# Fitting a nanobody to a DUF2344 protein

A phenylalanine on one of the target's strands offers its backbone as a hydrogen-bond partner, between a helical patch and the face of a sheet. The target is a DUF2344 domain-containing protein from unclassified Candidatus Omnitrophota, and the binder is a 126-residue nanobody.

Target sequence: MKLEVVFCKKGRLRYISHLDIVRLFQRAVRRSGVNVTLSQGFTPHYKIGFSNALKLGVESEGENSIFSIDGWIGQEEFKKRINEKLPEGVKIISCKKRF

Starting nanobody: QVQLVESGGGLVQPGGSLRLSCAASGSISDDTLRGWYRQAPGKQRELVAHIASSGLPYYADSVKGRFTISRDNAKNTVYLQMNSLKPEDTAVYYCNEEEFLTIPEVENGGKPSTSWGQGTQVTVSS

Co-folded model of the target and the binder:
Amino acid sequence: MKLEVVFCKKGRLRYISHLDIVRLFQRAVRRSGVNVTLSQGFTPHYKIGFSNALKLGVESEGENSIFSIDGWIGQEEFKKRINEKLPEGVKIISCKKRF
Amino acid sequence: QVQLVESGGGLVQPGGSLRLSCAASGSISDDTLRGWYRQAPGKQRELVAHIASSGLPYYADSVKGRFTISRDNAKNTVYLQMNSLKPEDTAVYYCNEEEFLTIPEVENGGKPSTSWGQGTQVTVSS
């Protein structure tokens, strides 16, 4: 299954690089135990897609990502488990399942 | 490449309503973010709303509660219902479509591919 998310960046973290955001999410996924799908091959990566269309000019920052999940997890459980492992200043604010 | 065509703009009185449409054609991906942005004269382009393929929306604070974004995946069309319009909403409204980057693409310095429509004017005036 896939989960589409909106996350925000606040405080000092709202200006961090796109690469730093990816690294934060990779660490959070690993520590959460959520079964995010891994790519095939010798150097697998988490199947997480990132967009940064909300970079400037918006007071309330929301950015989009999409997570591929092995098996099933509830939307609120996913949000809770990932948010618990994210640093202060980065938070998933909404998510919705997609087939 | 995707082509985006906006429609539905016009002149309306304060308190009025308009519905914008953004039709997509060409090469369309399932994993895209579609949105509406606006640009008033002398200002930077700003986000109004965006919507993911699941229907998950996000709204700028300035329009929350007044505007509703929706999408019809069968028609490849995104809509922006604008209610309770104010003079401050006067702008050219652009729709866009943005693709998601994978982790390796971000690590290699990639940027999301973004396609823009030509814009449609919304004027809110007595």

All structures and effects of swaps are computed predictions, not measurements. Residues are numbered sequentially along each chain, without an antibody scheme. Each trial modifies the best design so far, called the parent, and is compared with it.

## The target's sheet and neighbouring helix

Trial 1. Binder His50 hydrogen-bonds to target Asn64, and binder Gly55 grazes target Lys96. Is H50Y/G55A predicted to bind worse than the parent?

Result: Yes, far worse. Tyr50 loses the hydrogen bond, and Ala55 finds no lasting contact. The larger ring may fit poorly, or the loop may need glycine's flexibility; the paired swaps cannot be separated.

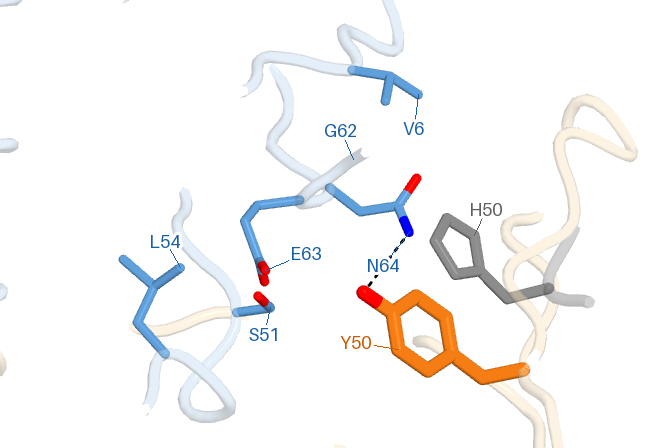
H50Y near target Ser51 and Asn64, with the old side chain gray, the new one orange and target residues blue. In every panel, a dashed line is a polar contact in that particular model; the text counts only contacts that most of the models share.

Trial 2. Binder Val106, in CDR3, rests against target His18, Leu19 and Val22. Is V106P predicted to be beneficial, detrimental or neutral?

Result: Strongly detrimental. Pro106 has no stable contact, and binder Ile103 loses target Gln26, Tyr46 and Ile48. Proline's constrained backbone probably reshapes the loop.

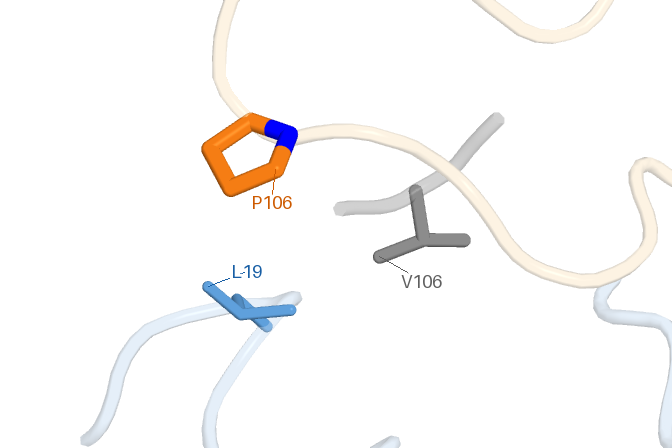
V106P near target Leu19, with the old binder laid onto the new pose.

Trial 3. Binder Phe100 lies across target Gly49 to Ser51 and Asn64 to Ile66. Would F100N strengthen the modelled grip?

Result: No, it weakens it greatly. The variant cannot be placed reliably on the target. A small polar amide is probably a poor substitute for a hydrophobic anchor.

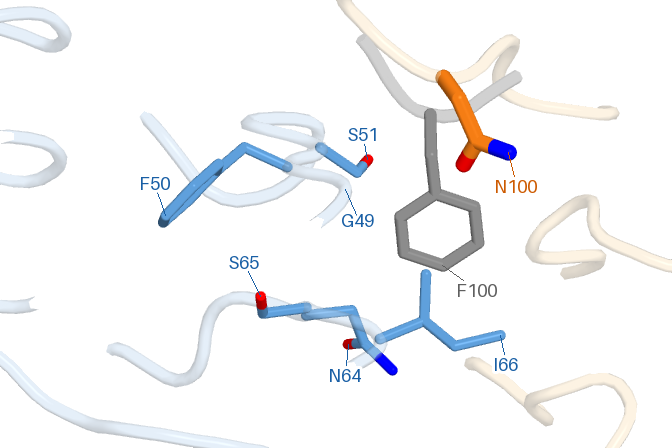
F100N laid onto the earlier design's pose, beside target Phe50, Asn64 and Ile66.

Trial 4. Binder Leu101 shares a backbone hydrogen bond with target Phe50. Is L101W expected to bind worse than the parent?

Result: Yes, much worse. Trp101 keeps the bond and adds packing against target His18 and Phe50, but binder Ile103 leaves target Tyr46 and Ile48. The bulky ring seems to displace its neighbour.

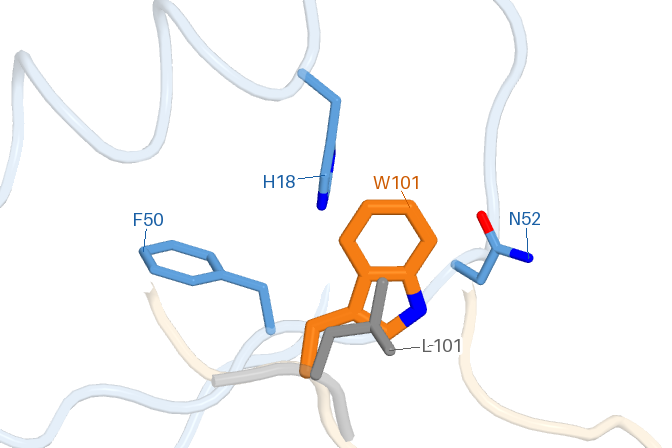
L101W beside target His18, Phe50 and Asn52.

## CDR2 and the middle of CDR3

Trial 5. Binder Ser53 touches target Arg98 and hydrogen-bonds through its backbone to target Glu4. Which label fits the prediction for S53R: beneficial, detrimental or neutral?

Result: Beneficial, and S53R enters the parent. Arg53 keeps both contacts. Its longer chain may pack better against target Arg98, despite bringing like charges together.

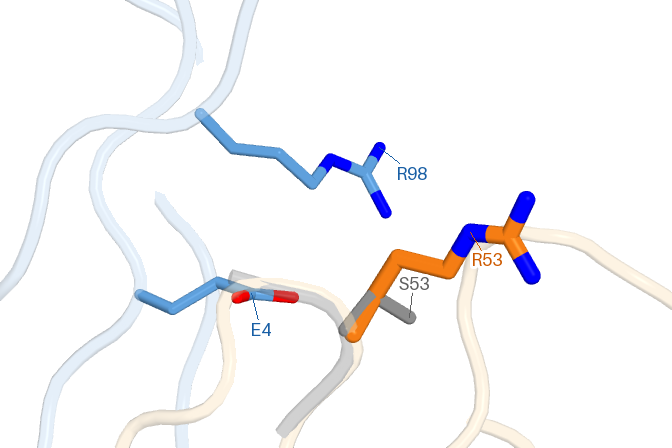
S53R beside target Glu4 and Arg98.

Trial 6. Binder Ile103 nestles among target Val22, Gln26, Tyr46 and Ile48. Would I103N tighten the predicted hold?

Result: No, it loosens it. Asn103 retains only Val22, suggesting that this largely hydrophobic patch needs a nonpolar partner.

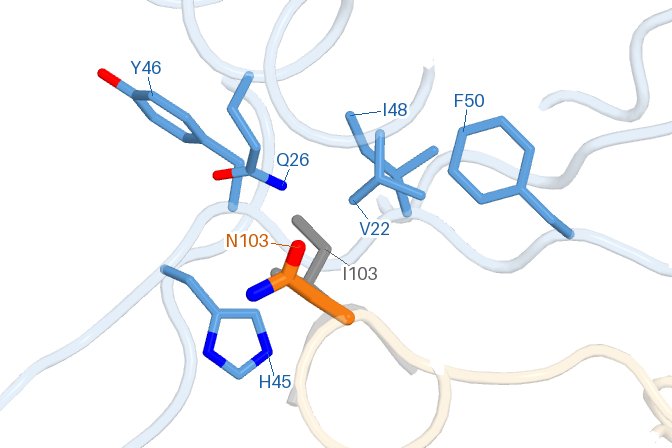
I103N with target Val22, Gln26, Tyr46 and Ile48.

Trial 7. Binder Leu56 covers target Glu4 to Val6 and Ser94 to Lys96. Is computed binding worse with L56F?

Result: No, it is comparable, and the parent stays. Phe56 meets target Val6 and Gly62 and bonds through its backbone to Asn64, while binder His50 and Arg53 lose hydrogen bonds. Gains and losses apparently cancel.

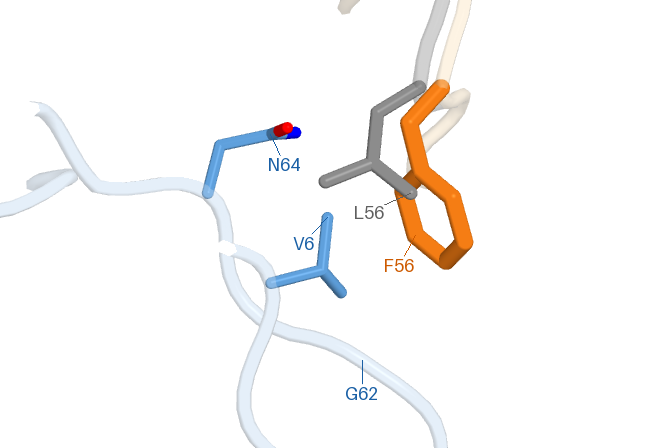
L56F near target Val6, Gly62 and Asn64, with the old binder laid onto the new pose.

Trial 8. Binder Leu101 still pairs with the backbone of target Phe50. Is L101Y expected to help, harm or make no difference?

Result: It harms predicted binding severely. Tyr101 keeps the pairing and hydrogen-bonds to target His18, yet binder Ile103 again loses target Tyr46 and Ile48. As with tryptophan, a large ring seems to cost more nearby than it earns.

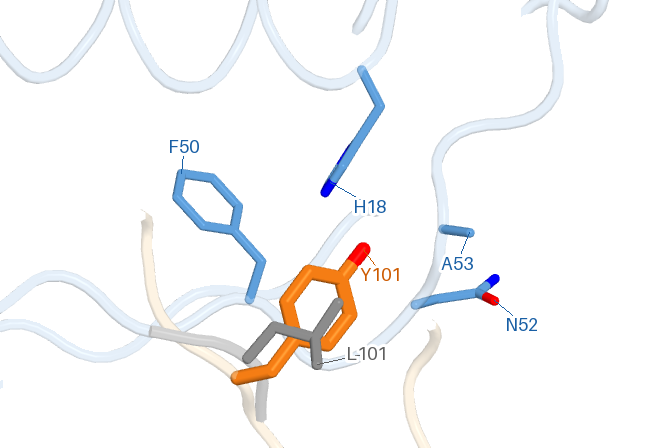
L101Y beside target His18, Phe50 and Asn52.

Trial 9. Binder Pro57 brushes target Val6, and binder Leu101 holds target Phe50 by its backbone. Would P57A/L101A strengthen the modelled grip?

Result: No, it stays roughly where it was, and neither swap is kept. Ala57 has no lasting contact, while Ala101 preserves the backbone bond, which suggests that leucine's side chain is dispensable.

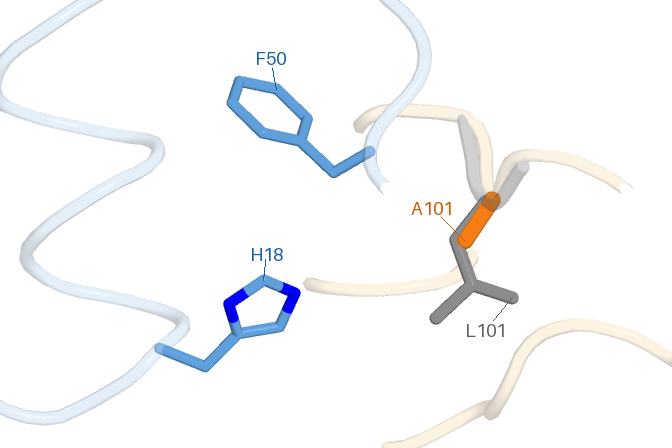
L101A beside target His18 and Phe50.

## The flanks of CDR3 and binder position 53

Trial 10. Binder Glu98 touches target Asn52 and hydrogen-bonds to its backbone. Is E98F predicted to bind worse than the parent?

Result: No, they are comparable, and Glu98 stays. Phe98 lies against target Ser51, Ala53 and Leu56, while binder Tyr58 loses target Glu61. The new packing may only offset what is lost.

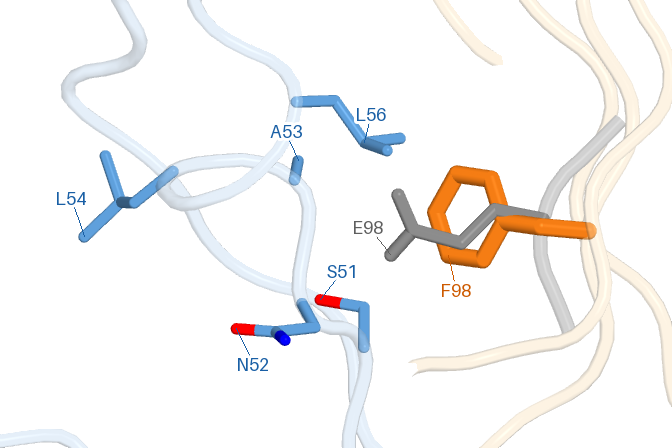
E98F near target Ser51, Asn52, Ala53 and Leu56.

Trial 11. Binder Arg53 leans on target Arg98 and bonds through its backbone to target Glu4. Is the computed effect of R53K beneficial, detrimental or neutral?

Result: Neutral, so arginine remains. Lys53 keeps both contacts, consistent with side-chain length mattering more than arginine's particular head group.

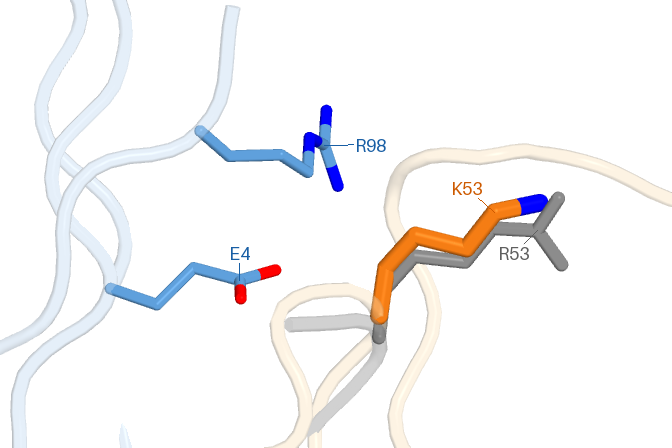
R53K beside target Glu4 and Arg98.

Trial 12. Binder Glu98 still bonds to the backbone of target Asn52. Would E98Q strengthen the predicted grip?

Result: Yes, and E98Q joins the parent. Gln98 only skims target Ser51 and Asn52, so contacts do not explain the gain. Removing a charge from the interface may help, provided the replacement is less bulky than phenylalanine.

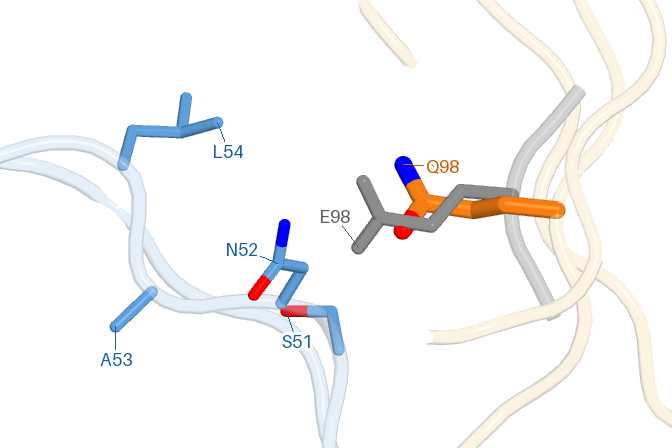
E98Q near target Ser51 and Asn52.

Trial 13. Binder Ser113 has no persistent contact with the target. Is S113K expected to bind worse?

Result: No, about equally, and the parent is unchanged. Lys113 also finds no partner, probably leaving its charge in solvent.

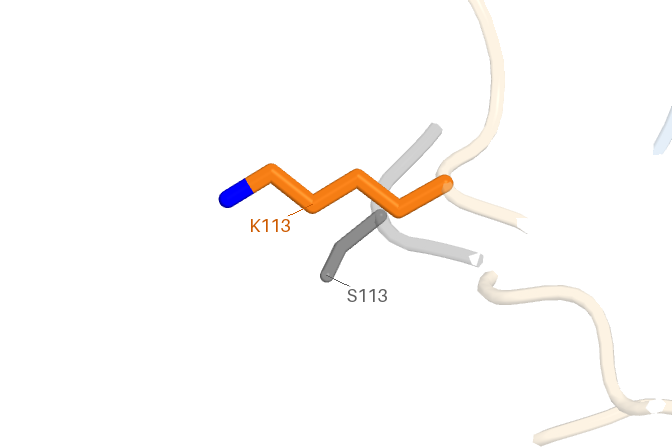
S113K, with no target residue close enough to draw.

Trial 14. Binder Asn108 likewise lacks a regular target partner. Is N108S predicted to be beneficial, detrimental or neutral?

Result: Neutral, and it is not kept. Ser108 stays unengaged too, which likely explains the indifference.

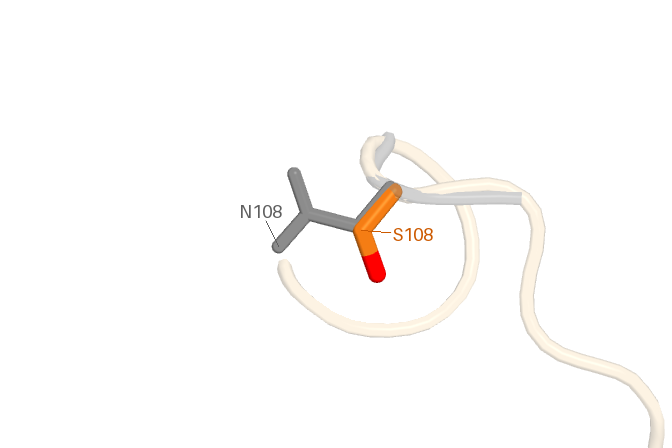
N108S, with no target residue within drawing range.

## The hydrophobic patches and the sheet face

Trial 15. Binder Phe100 spans the target strands carrying Phe50 and Ile66. Would F100L improve the computed hold?

Result: No, it stays about level, and Phe100 remains. Leu100 keeps the same partners except target Asn64. Set beside F100N, this suggests that hydrophobic bulk matters more than aromaticity.

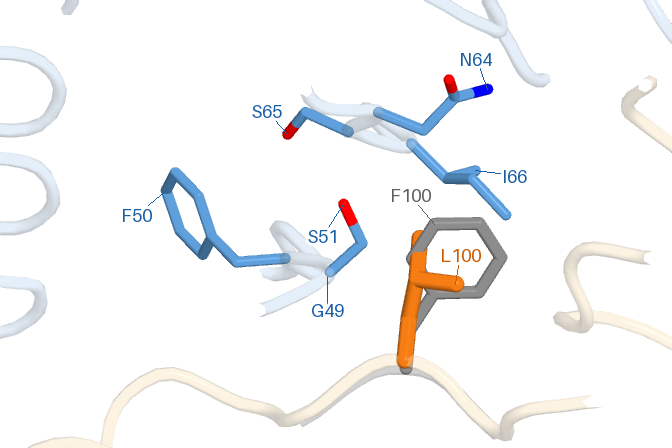
F100L with target Gly49 to Ser51 and Asn64 to Ile66.

Trial 16. Binder Ile103 touches target Val22, Gln26, Tyr46 and Ile48, and binder Val106 touches target His18, Leu19 and Val22. Is I103D/V106I predicted to bind worse?

Result: Yes, worse. Asp103 reaches only target Val22 and His45, and Ile106 only His18. A charge on the hydrophobic patch is a plausible cause, though neither swap is tested alone.

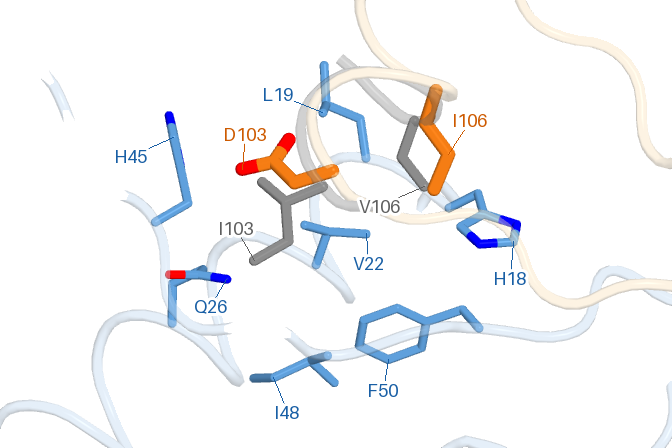
I103D/V106I near target His18, Leu19, Val22 and His45.

Trial 17. Binder Ala52 and Arg53 contact target Glu4, and Arg53 also meets target Arg98. Is A52S/R53F modelled as beneficial, detrimental or neutral?

Result: Neutral, so the parent stands. Ser52 adds a hydrogen bond to Glu4, and Phe53 keeps arginine's contacts. Positive charge at position 53 appears unnecessary, although the swaps could mask each other.

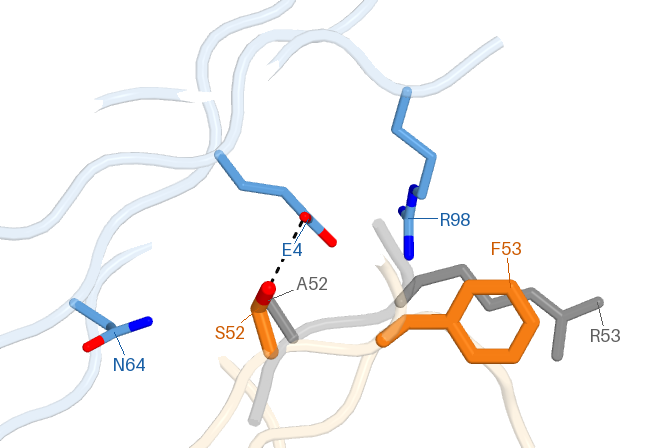
A52S/R53F near target Glu4, Asn64 and Arg98.

Trial 18. Binder Leu33, in CDR1, rests on target Asn64, while binder Ser113 has no stable contact. Would L33H/S113K strengthen the predicted grip?

Result: Yes, and both swaps are kept. His33 packs against target Ser51 and Asn64 and hydrogen-bonds to the latter, while binder His50 gains contacts with target Val6, Gly62 and Asn64. Lys113 remains unengaged and is neutral alone in trial 13, so histidine's match to this polar spot probably supplies the gain.

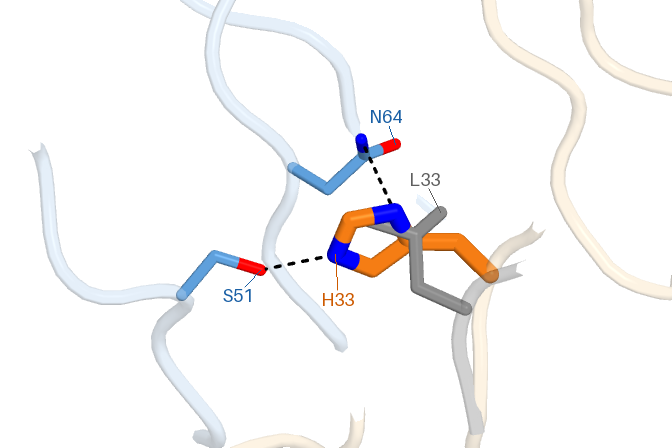
L33H beside target Ser51 and Asn64.

## The whole interface

The best design carries L33H/S53R/E98Q/S113K. It is predicted to bind far better than the start, with a confidently modelled interface.

Final sequence: QVQLVESGGGLVQPGGSLRLSCAASGSISDDTHRGWYRQAPGKQRELVAHIARSGLPYYADSVKGRFTISRDNAKNTVYLQMNSLKPEDTAVYYCNEQEFLTIPEVENGGKPKTSWGQGTQVTVSS

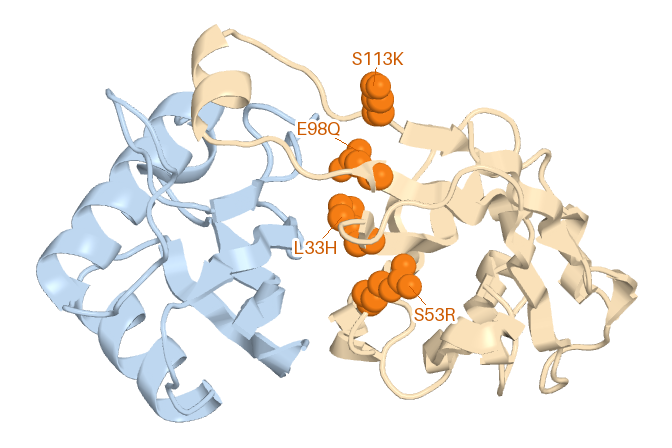
The final complex, with the target pale blue, the binder pale orange and side chains that differ from the start as orange spheres.

In the binder's CDR3, the predictions favor phenylalanine or leucine at 100, isoleucine at 103 and valine at 106, covering the target's strands and helical patch. Position 101 supplies a backbone bond to target Phe50 and accommodates leucine or alanine. At binder position 98, glutamine is preferred to glutamate.

Across the sheet, they favor binder histidines at 33 and 50 around target Asn64, and a long side chain at 53 against target Arg98. Binder Asp31, Ser54 and Tyr58 also engage this face but go untested, while position 56 accepts leucine or phenylalanine.

They disfavor large rings at binder position 101, small polar residues at 100 or 103, proline at 106, and the pairs H50Y/G55A and I103D/V106I. Above all, they favor keeping Ile103 seated against target Tyr46 and Ile48, even over new contacts nearby.